The target is the bacterial sulfur carrier protein ThiS.

Target sequence: MTSLLDINVNGEKRSVASSVTILHLITAAGLNPESTAVQRNEEIVPRSAYAETILQEGDVIELVRFVGGG

Starting binder: SNENLSEEEKEEIERLKERIDELIEEAGEIIKEIGELRGEELYRELIEENREFAEQVKKRLKNPARGRRALKLYRYYKEELEELLEELRSR

Backbone model:
Amino acid sequence: MTSLLDINVNGEKRSVASSVTILHLITAAGLNPESTAVQRNEEIVPRSAYAETILQEGDVIELVRFVGGG
Amino acid sequence: SNENLSEEEKEEIERLKERIDELIEEAGEIIKEIGELRGEELYRELIEENREFAEQVKKRLKNPARGRRALKLYRYYKEELEELLEELRSR
């Protein structure tokens, strides 16, 4: 059974399906994963983990765009 | 916006904004050095893009906790840039 989770993204409440990953969240926000930094519950999420990090109820997500490396 | 913020929270947000600005400028110097080592000409545009995006982030800091989270992300990216610069200098 797919349920909805309540999370906080950039200070705003969002409801997402229980199977949504960080990568899904980034792309749904219209952002480029290669130029997006992600913090989940005050821990940095490395880009290599975006596709494997499944959101949980109450997660607090901060996203910023930062261009410069590469 | 400063909706429903105590005076202490407003002061903390302003200090966080100042620190974010410092990190953006420090990262800009690193981006410039990386660009020069790679023979790239567009690093100024990247620096300006980061400044513009950071202004948007600062305008939306609704409370100190969001500011602290944003600051940590900017610090993390600056550290990644520092690592890249060190690698380029050691080649």

All structures and binding outcomes here are computed predictions, not measurements.

The first step evaluates R38K, F53I and R69L, and this binder is predicted to bind more weakly than the starting design, our initial reference. In the reference, the binder's F53 on helix 2 rests on target V64 and R65, while its R69 on helix 3 lies along target Q39 and V60 and forms a salt bridge with E62. Binder R38 only grazes the target. The variant has no reliable pose, but leucine cannot replace that charge pair, which is one plausible cost.

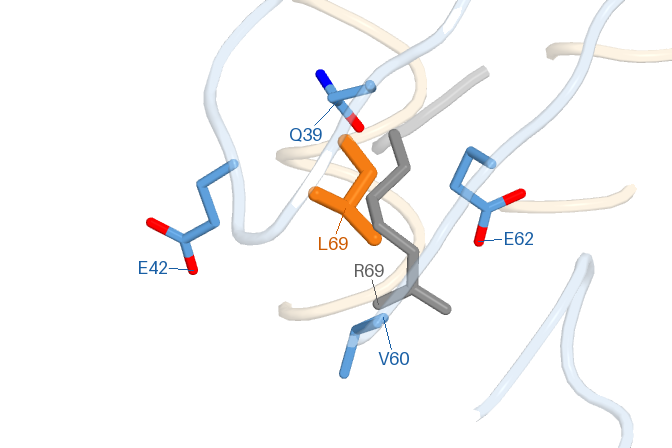
R69L beside target Q39, E42, V60 and E62, with the old side chain in gray, the new in orange and the target's residues in blue. Throughout, dashed lines are the polar contacts of just the one model drawn; the discussion ignores those that don't recur across predictions.

With R38Q, L73F and Y77T, the binder is expected to hold the target less firmly. Binder L73 normally nestles among target A37, I44, V64 and their neighbours, and binder Y77 touches target F66 and hydrogen-bonds to R47. Phenylalanine could crowd the first site and threonine underfill the second, though the variant's placement is too uncertain to tell.

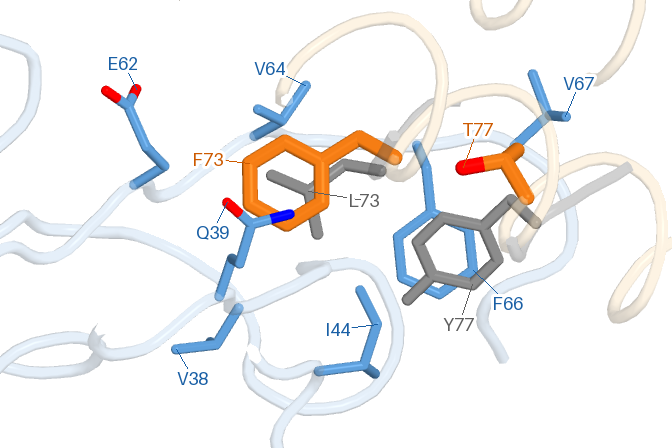
L73F and Y77T, with target residues including Q39, I44, V64 and F66.

The E49F variant's predicted binding roughly parallels the reference, so the substitution is not kept. A salt bridge to target R65 gives way to ring packing against target F66 and V67. The pose shifts: binder Q56 reaches the target's R65 backbone, while binder I24 and A27 leave target F66. The gains and losses seem to cancel.

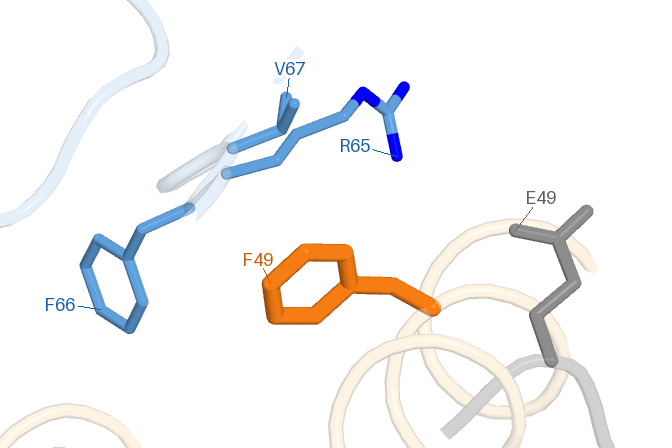
E49F near target R65, F66 and V67, with the old binder laid onto the new pose.

I'd call Y76Q a predicted loss for binding. The tyrosine, on helix 3, leans against target I44, and with glutamine there the binder has no dependable pose. Since nothing else changes, I infer that this hydrophobic spot prefers a broad ring to a flexible polar amide.

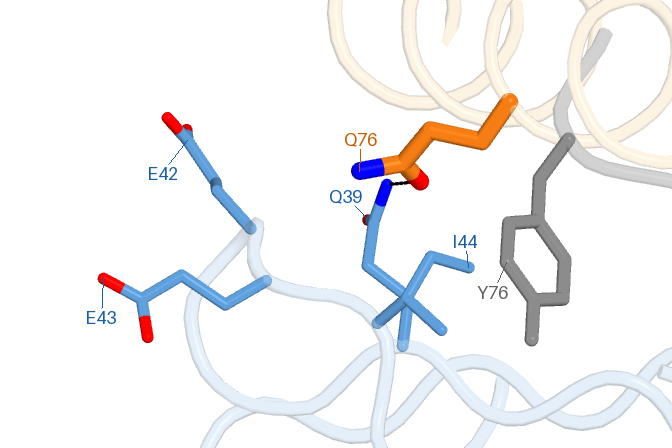
Y76Q beside target Q39, E42, E43 and I44.

Next come F53W, K62E and K72E, and against the reference the prediction is worse. Binder K72 ordinarily touches target I44 and hydrogen-bonds to the backbone of E42, whereas binder K62 only brushes target E12. A carboxylate near E42 could be repelled, or tryptophan could be too large against target V64 and R65. There is no trustworthy pose to decide between these.

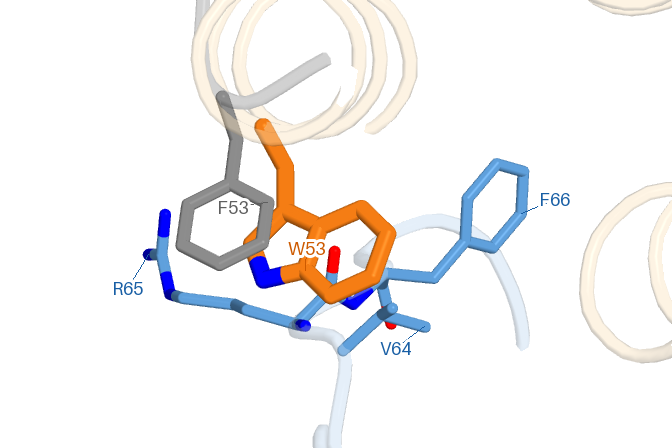
F53W near target V64, R65 and F66, with the variant laid onto the earlier pose.

Here A27Y, R69T and L73Y lower predicted binding. Tyrosines replace a small helix 1 alanine against target F66 and the closely surrounded leucine on helix 3, while threonine gives up the salt bridge to target E62. Crowding and lost charge are both reasonable suspects, but the modelled complex is too doubtful to show either.

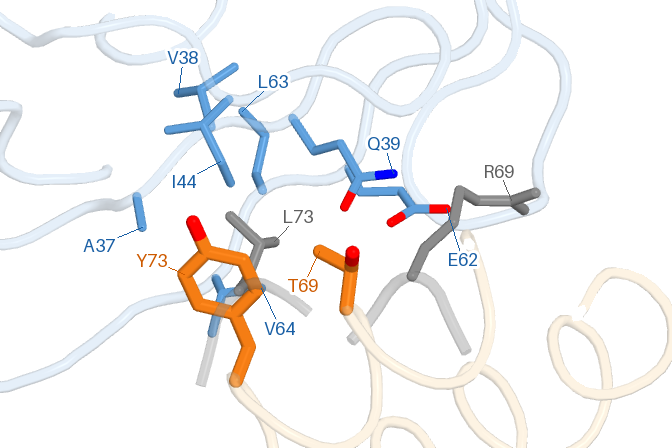
L73Y and R69T, with target residues including A37, Q39, I44, E62 and V64.

The next step evaluates R60M, and this binder is predicted to bind far more strongly, becoming the reference. The arginine on helix 2 has no lasting target contact, whereas methionine settles against target E62. The pose shifts too: binder E49 hydrogen-bonds to the backbone of target V67 and G68, and binder E52 pairs with target R65. Meanwhile binder I24 and A27 release target F66, and binder L46 releases V67. One might expect arginine to suit a nearby glutamate better, so I suspect the benefit lies in how methionine lets helix 2 seat itself.

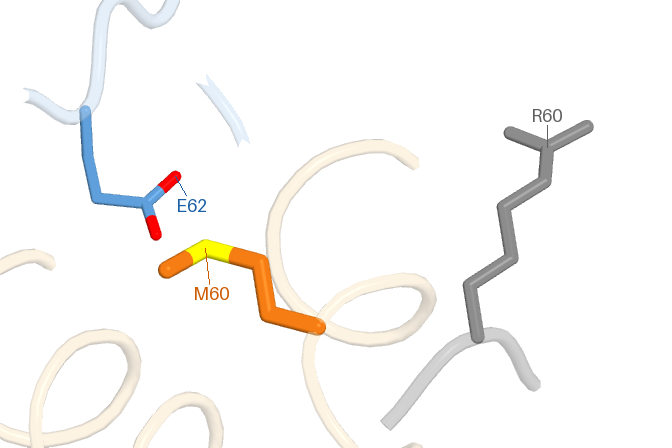
R60M beside target E62, with the old binder laid onto the new pose.

With E52Y, F53M and R66Y, the modelled binder holds the target far less firmly. The tyrosines remove salt bridges from binder E52 to target R65 and from binder R66 to target E62, and methionine replaces the ring lying on target V64 and F66. No convincing pose emerges, and any of these losses could matter.

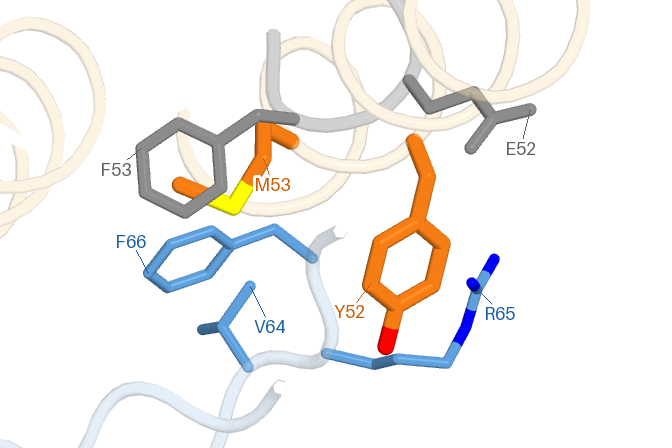
F53M and E52Y beside target V64, R65 and F66.

The variant with Q56G, M60R and Y77F underperforms the reference in predicted binding. Glycine loses the glutamine's packing on target V64 and R65 and its hydrogen bond to the R65 backbone, and the restored arginine loses methionine's contact with target E62. In a shifted pose, binder F77 reaches target T36, A37 and V64 as well as F66. The helix 2 losses probably outweigh that wider contact.

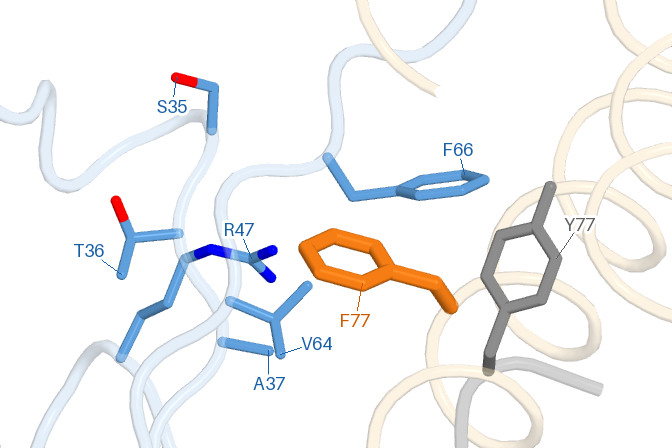
Y77F, with target residues including T36, A37, V64 and F66.

I'd call E52W a large loss for predicted binding. Tryptophan still lies against target R65 but cannot form glutamate's salt bridge, and binder Q56 also loses its hydrogen bond to that arginine's backbone. A bulky ring here seems to disturb the whole polar arrangement around target R65.

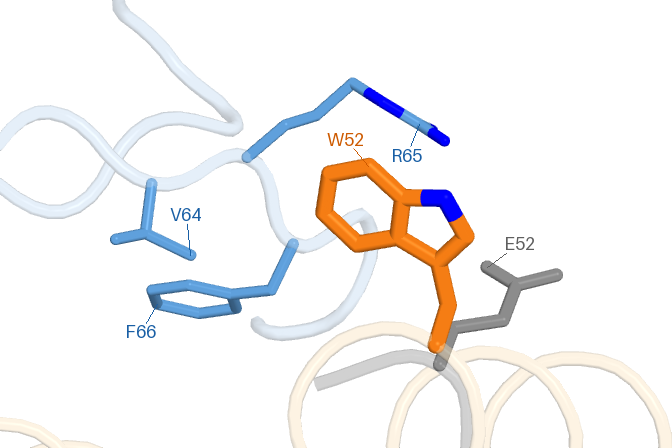
E52W beside target V64, R65 and F66.

For N2F, K62E and Y74M, the prediction is far better than for the reference, and all three are carried forward. These positions lie in the binder's N-terminal loop, helix 2 and helix 3, and none touches the target consistently before or after. Elsewhere, binder R66 gains a hydrogen bond to the backbone of target N10, while binder E52 loses its salt bridge, which is evidently dispensable in this setting. The contacts don't explain so large a gain.

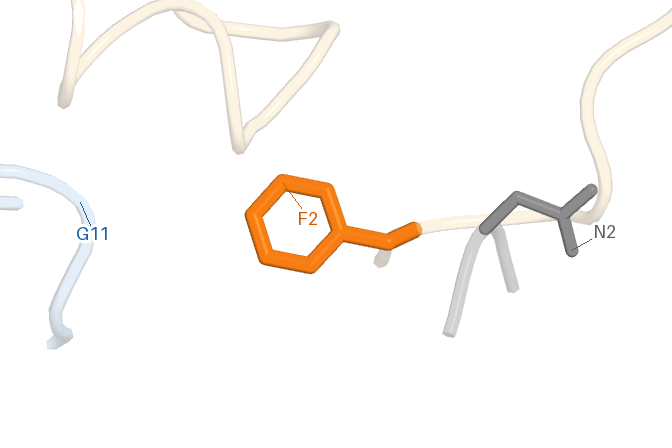
N2F and target G11, with the old binder laid onto the new pose.

Here N63K, K72Q and E80D sharply lower computed binding. In the reference, binder K72 forms a salt bridge with target E42, binder E80 rests against target F66, and the binder's loop residue N63 skims target G11. Glutamine removes a charge and aspartate shortens the reach toward F66. Either might hurt, although the variant cannot be placed with any certainty.

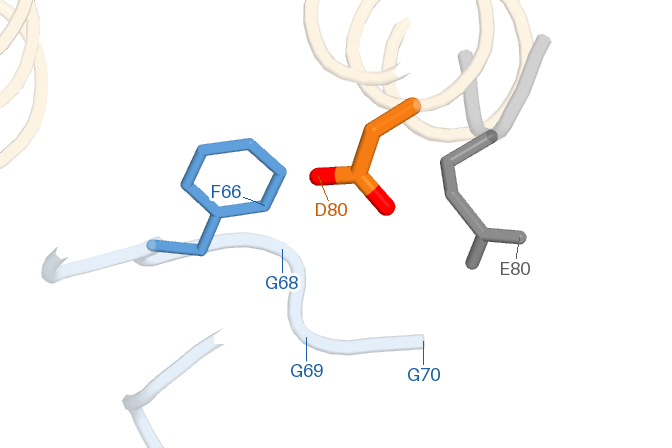
E80D near target F66, G68, G69 and G70.

Evaluating F53N, R68M and K72N gives a binder predicted to bind far more weakly. Binder N53 still touches target F66 and hydrogen-bonds to the V67 backbone, but no longer covers V64. Binder N72 trades the salt bridge with target E42 for hydrogen bonds to its backbone and to target Q39, and binder position 68 stays marginal. The new polar contacts apparently fail to repay the lost ring, charge pair and hydrogen bonds elsewhere.

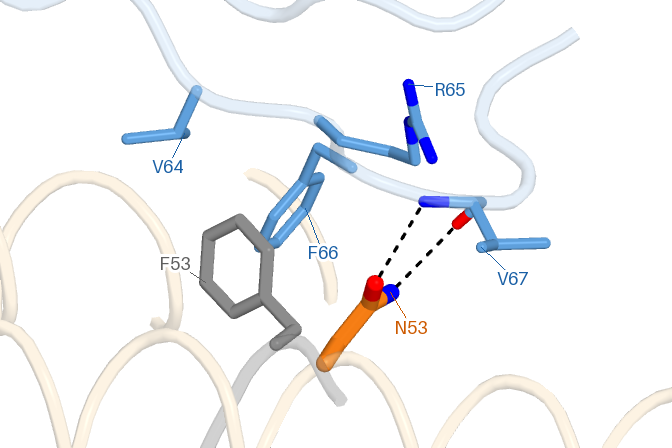
F53N beside target V64, R65, F66 and V67.

With Q56F, R69H and E80Q, the binder's expected hold is much less firm. Binder F56 spreads over target N10, E62, L63 and V64 but cannot hydrogen-bond to the R65 backbone. Binder H69 keeps its main-chain hydrogen bond to target Q39, yet loses V60 and the E62 salt bridge. Binder Q80 still meets target F66, so I suspect the other two substitutions.

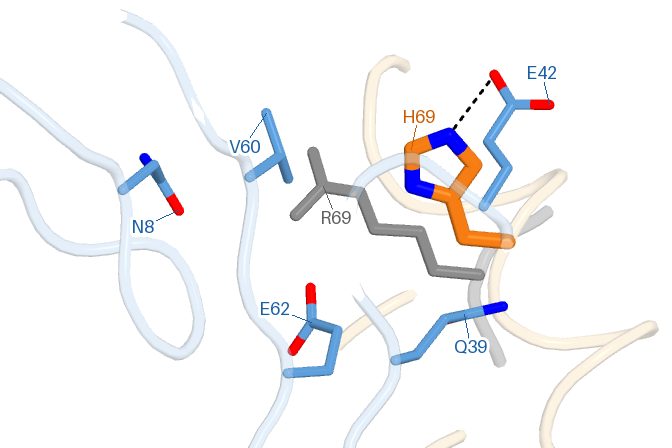
R69H among target N8, Q39, E42, V60 and E62.

The F53Y, N63S and R69E variant falls far short of the reference in predicted binding. Glutamate puts a negative charge where arginine sits against target E42 and E62, and tyrosine adds a hydroxyl near hydrophobic target V64 and F66. Binder N63 has little contact to lose. Repulsion is an attractive explanation, but there is no credible pose to check it against.

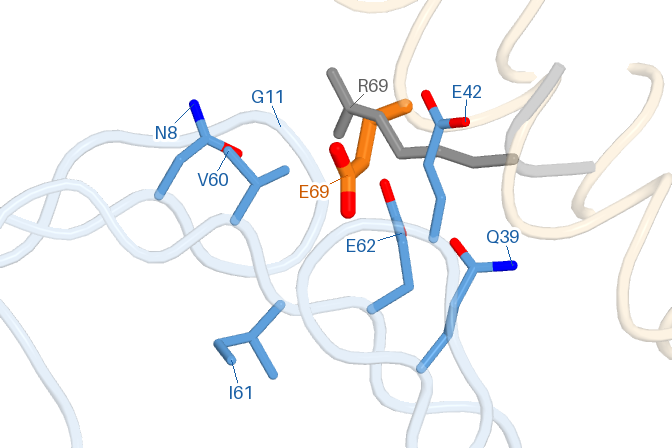
R69E near target Q39, E42, V60 and E62, with the variant laid onto the earlier pose.

I'd call L42A, R44E and Y77F a predicted win, and this set becomes the reference. The two helix 2 positions make no persistent target contact in either form. Binder F77 lies on target F66 as the tyrosine does, so the hydroxyl appears unnecessary, and binder E52 regains its salt bridge with target R65. That may help, but no single substitution can take the credit.

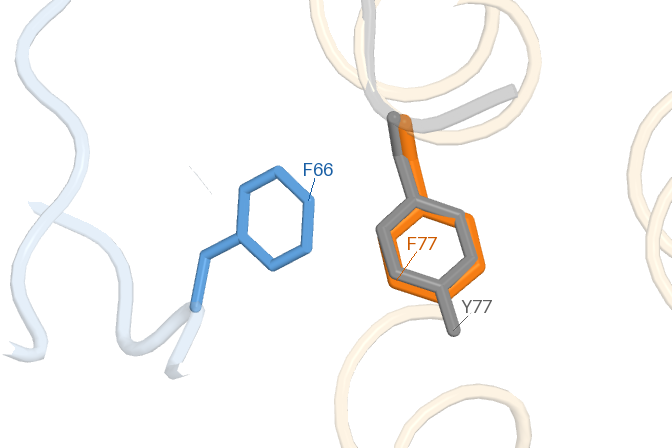
Y77F beside target F66.

For E49I, R75E and Y76W, the prediction comes out worse than for the reference. Isoleucine keeps the packing on target F66 and V67 but loses the hydrogen bond to the V67 backbone. Tryptophan adds target A37 to the tyrosine's contacts with I44 and F66, and binder position 75 stays out of the interface. Binder E52 also loses its salt bridge, and binder R69 and E80 slip off target E42 and F66 respectively, so the cost may be distributed.

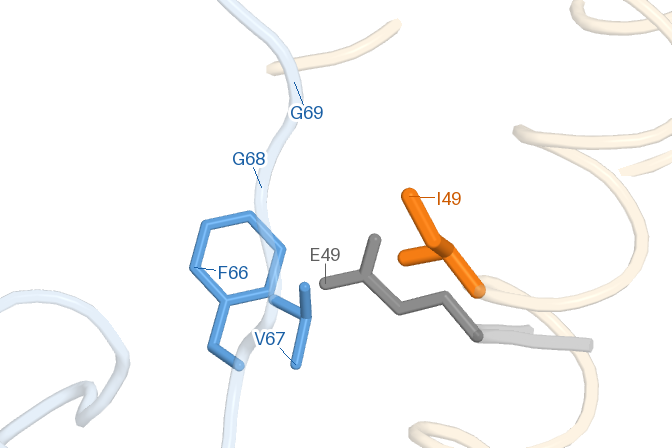
E49I beside target F66, V67, G68 and G69.

The best design overall carries N2F, L42A, R44E, R60M, K62E, Y74M and Y77F. It has a confidently modelled interface and is predicted to bind far better than the start.

Final binder: SFENLSEEEKEEIERLKERIDELIEEAGEIIKEIGELRGEEAYEELIEENREFAEQVKKMLENPARGRRALKLMRYFKEELEELLEELRSR

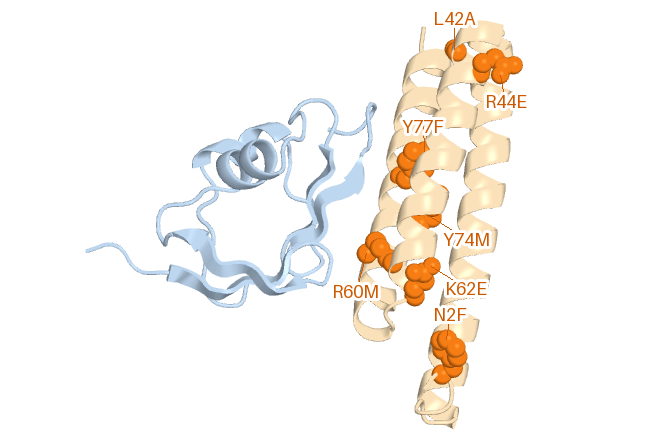
The final complex, with the target pale blue, the binder pale orange and the side chains that differ from the start as orange spheres.

The predictions favor a binder whose helices 2 and 3 cover the target's hydrophobic I44, V64 and F66, using aromatic rings at binder positions 53, 76 and 77 and leucine at 73, with methionine at 60 against target E62. Around that patch they favor matched polar groups: binder R66 and R69 toward target E62, binder K72 toward target E42, binder E52 beside target R65, and binder Q56 and E49 hydrogen-bonding to the target's backbone at R65 and V67.

Single substitutions give the clearest advice for the binder: prefer methionine to arginine at 60, and avoid tryptophan at 52 and glutamine at 76. Position 49 is more forgiving, at least in the starting design. Replacing binder F53, Q56 or L73, or removing the positive charge at 66, 69 or 72, always accompanies weaker predicted binding, though only ever alongside other substitutions. On this target, extra bulk at the expense of an existing polar contact brings no predicted gain.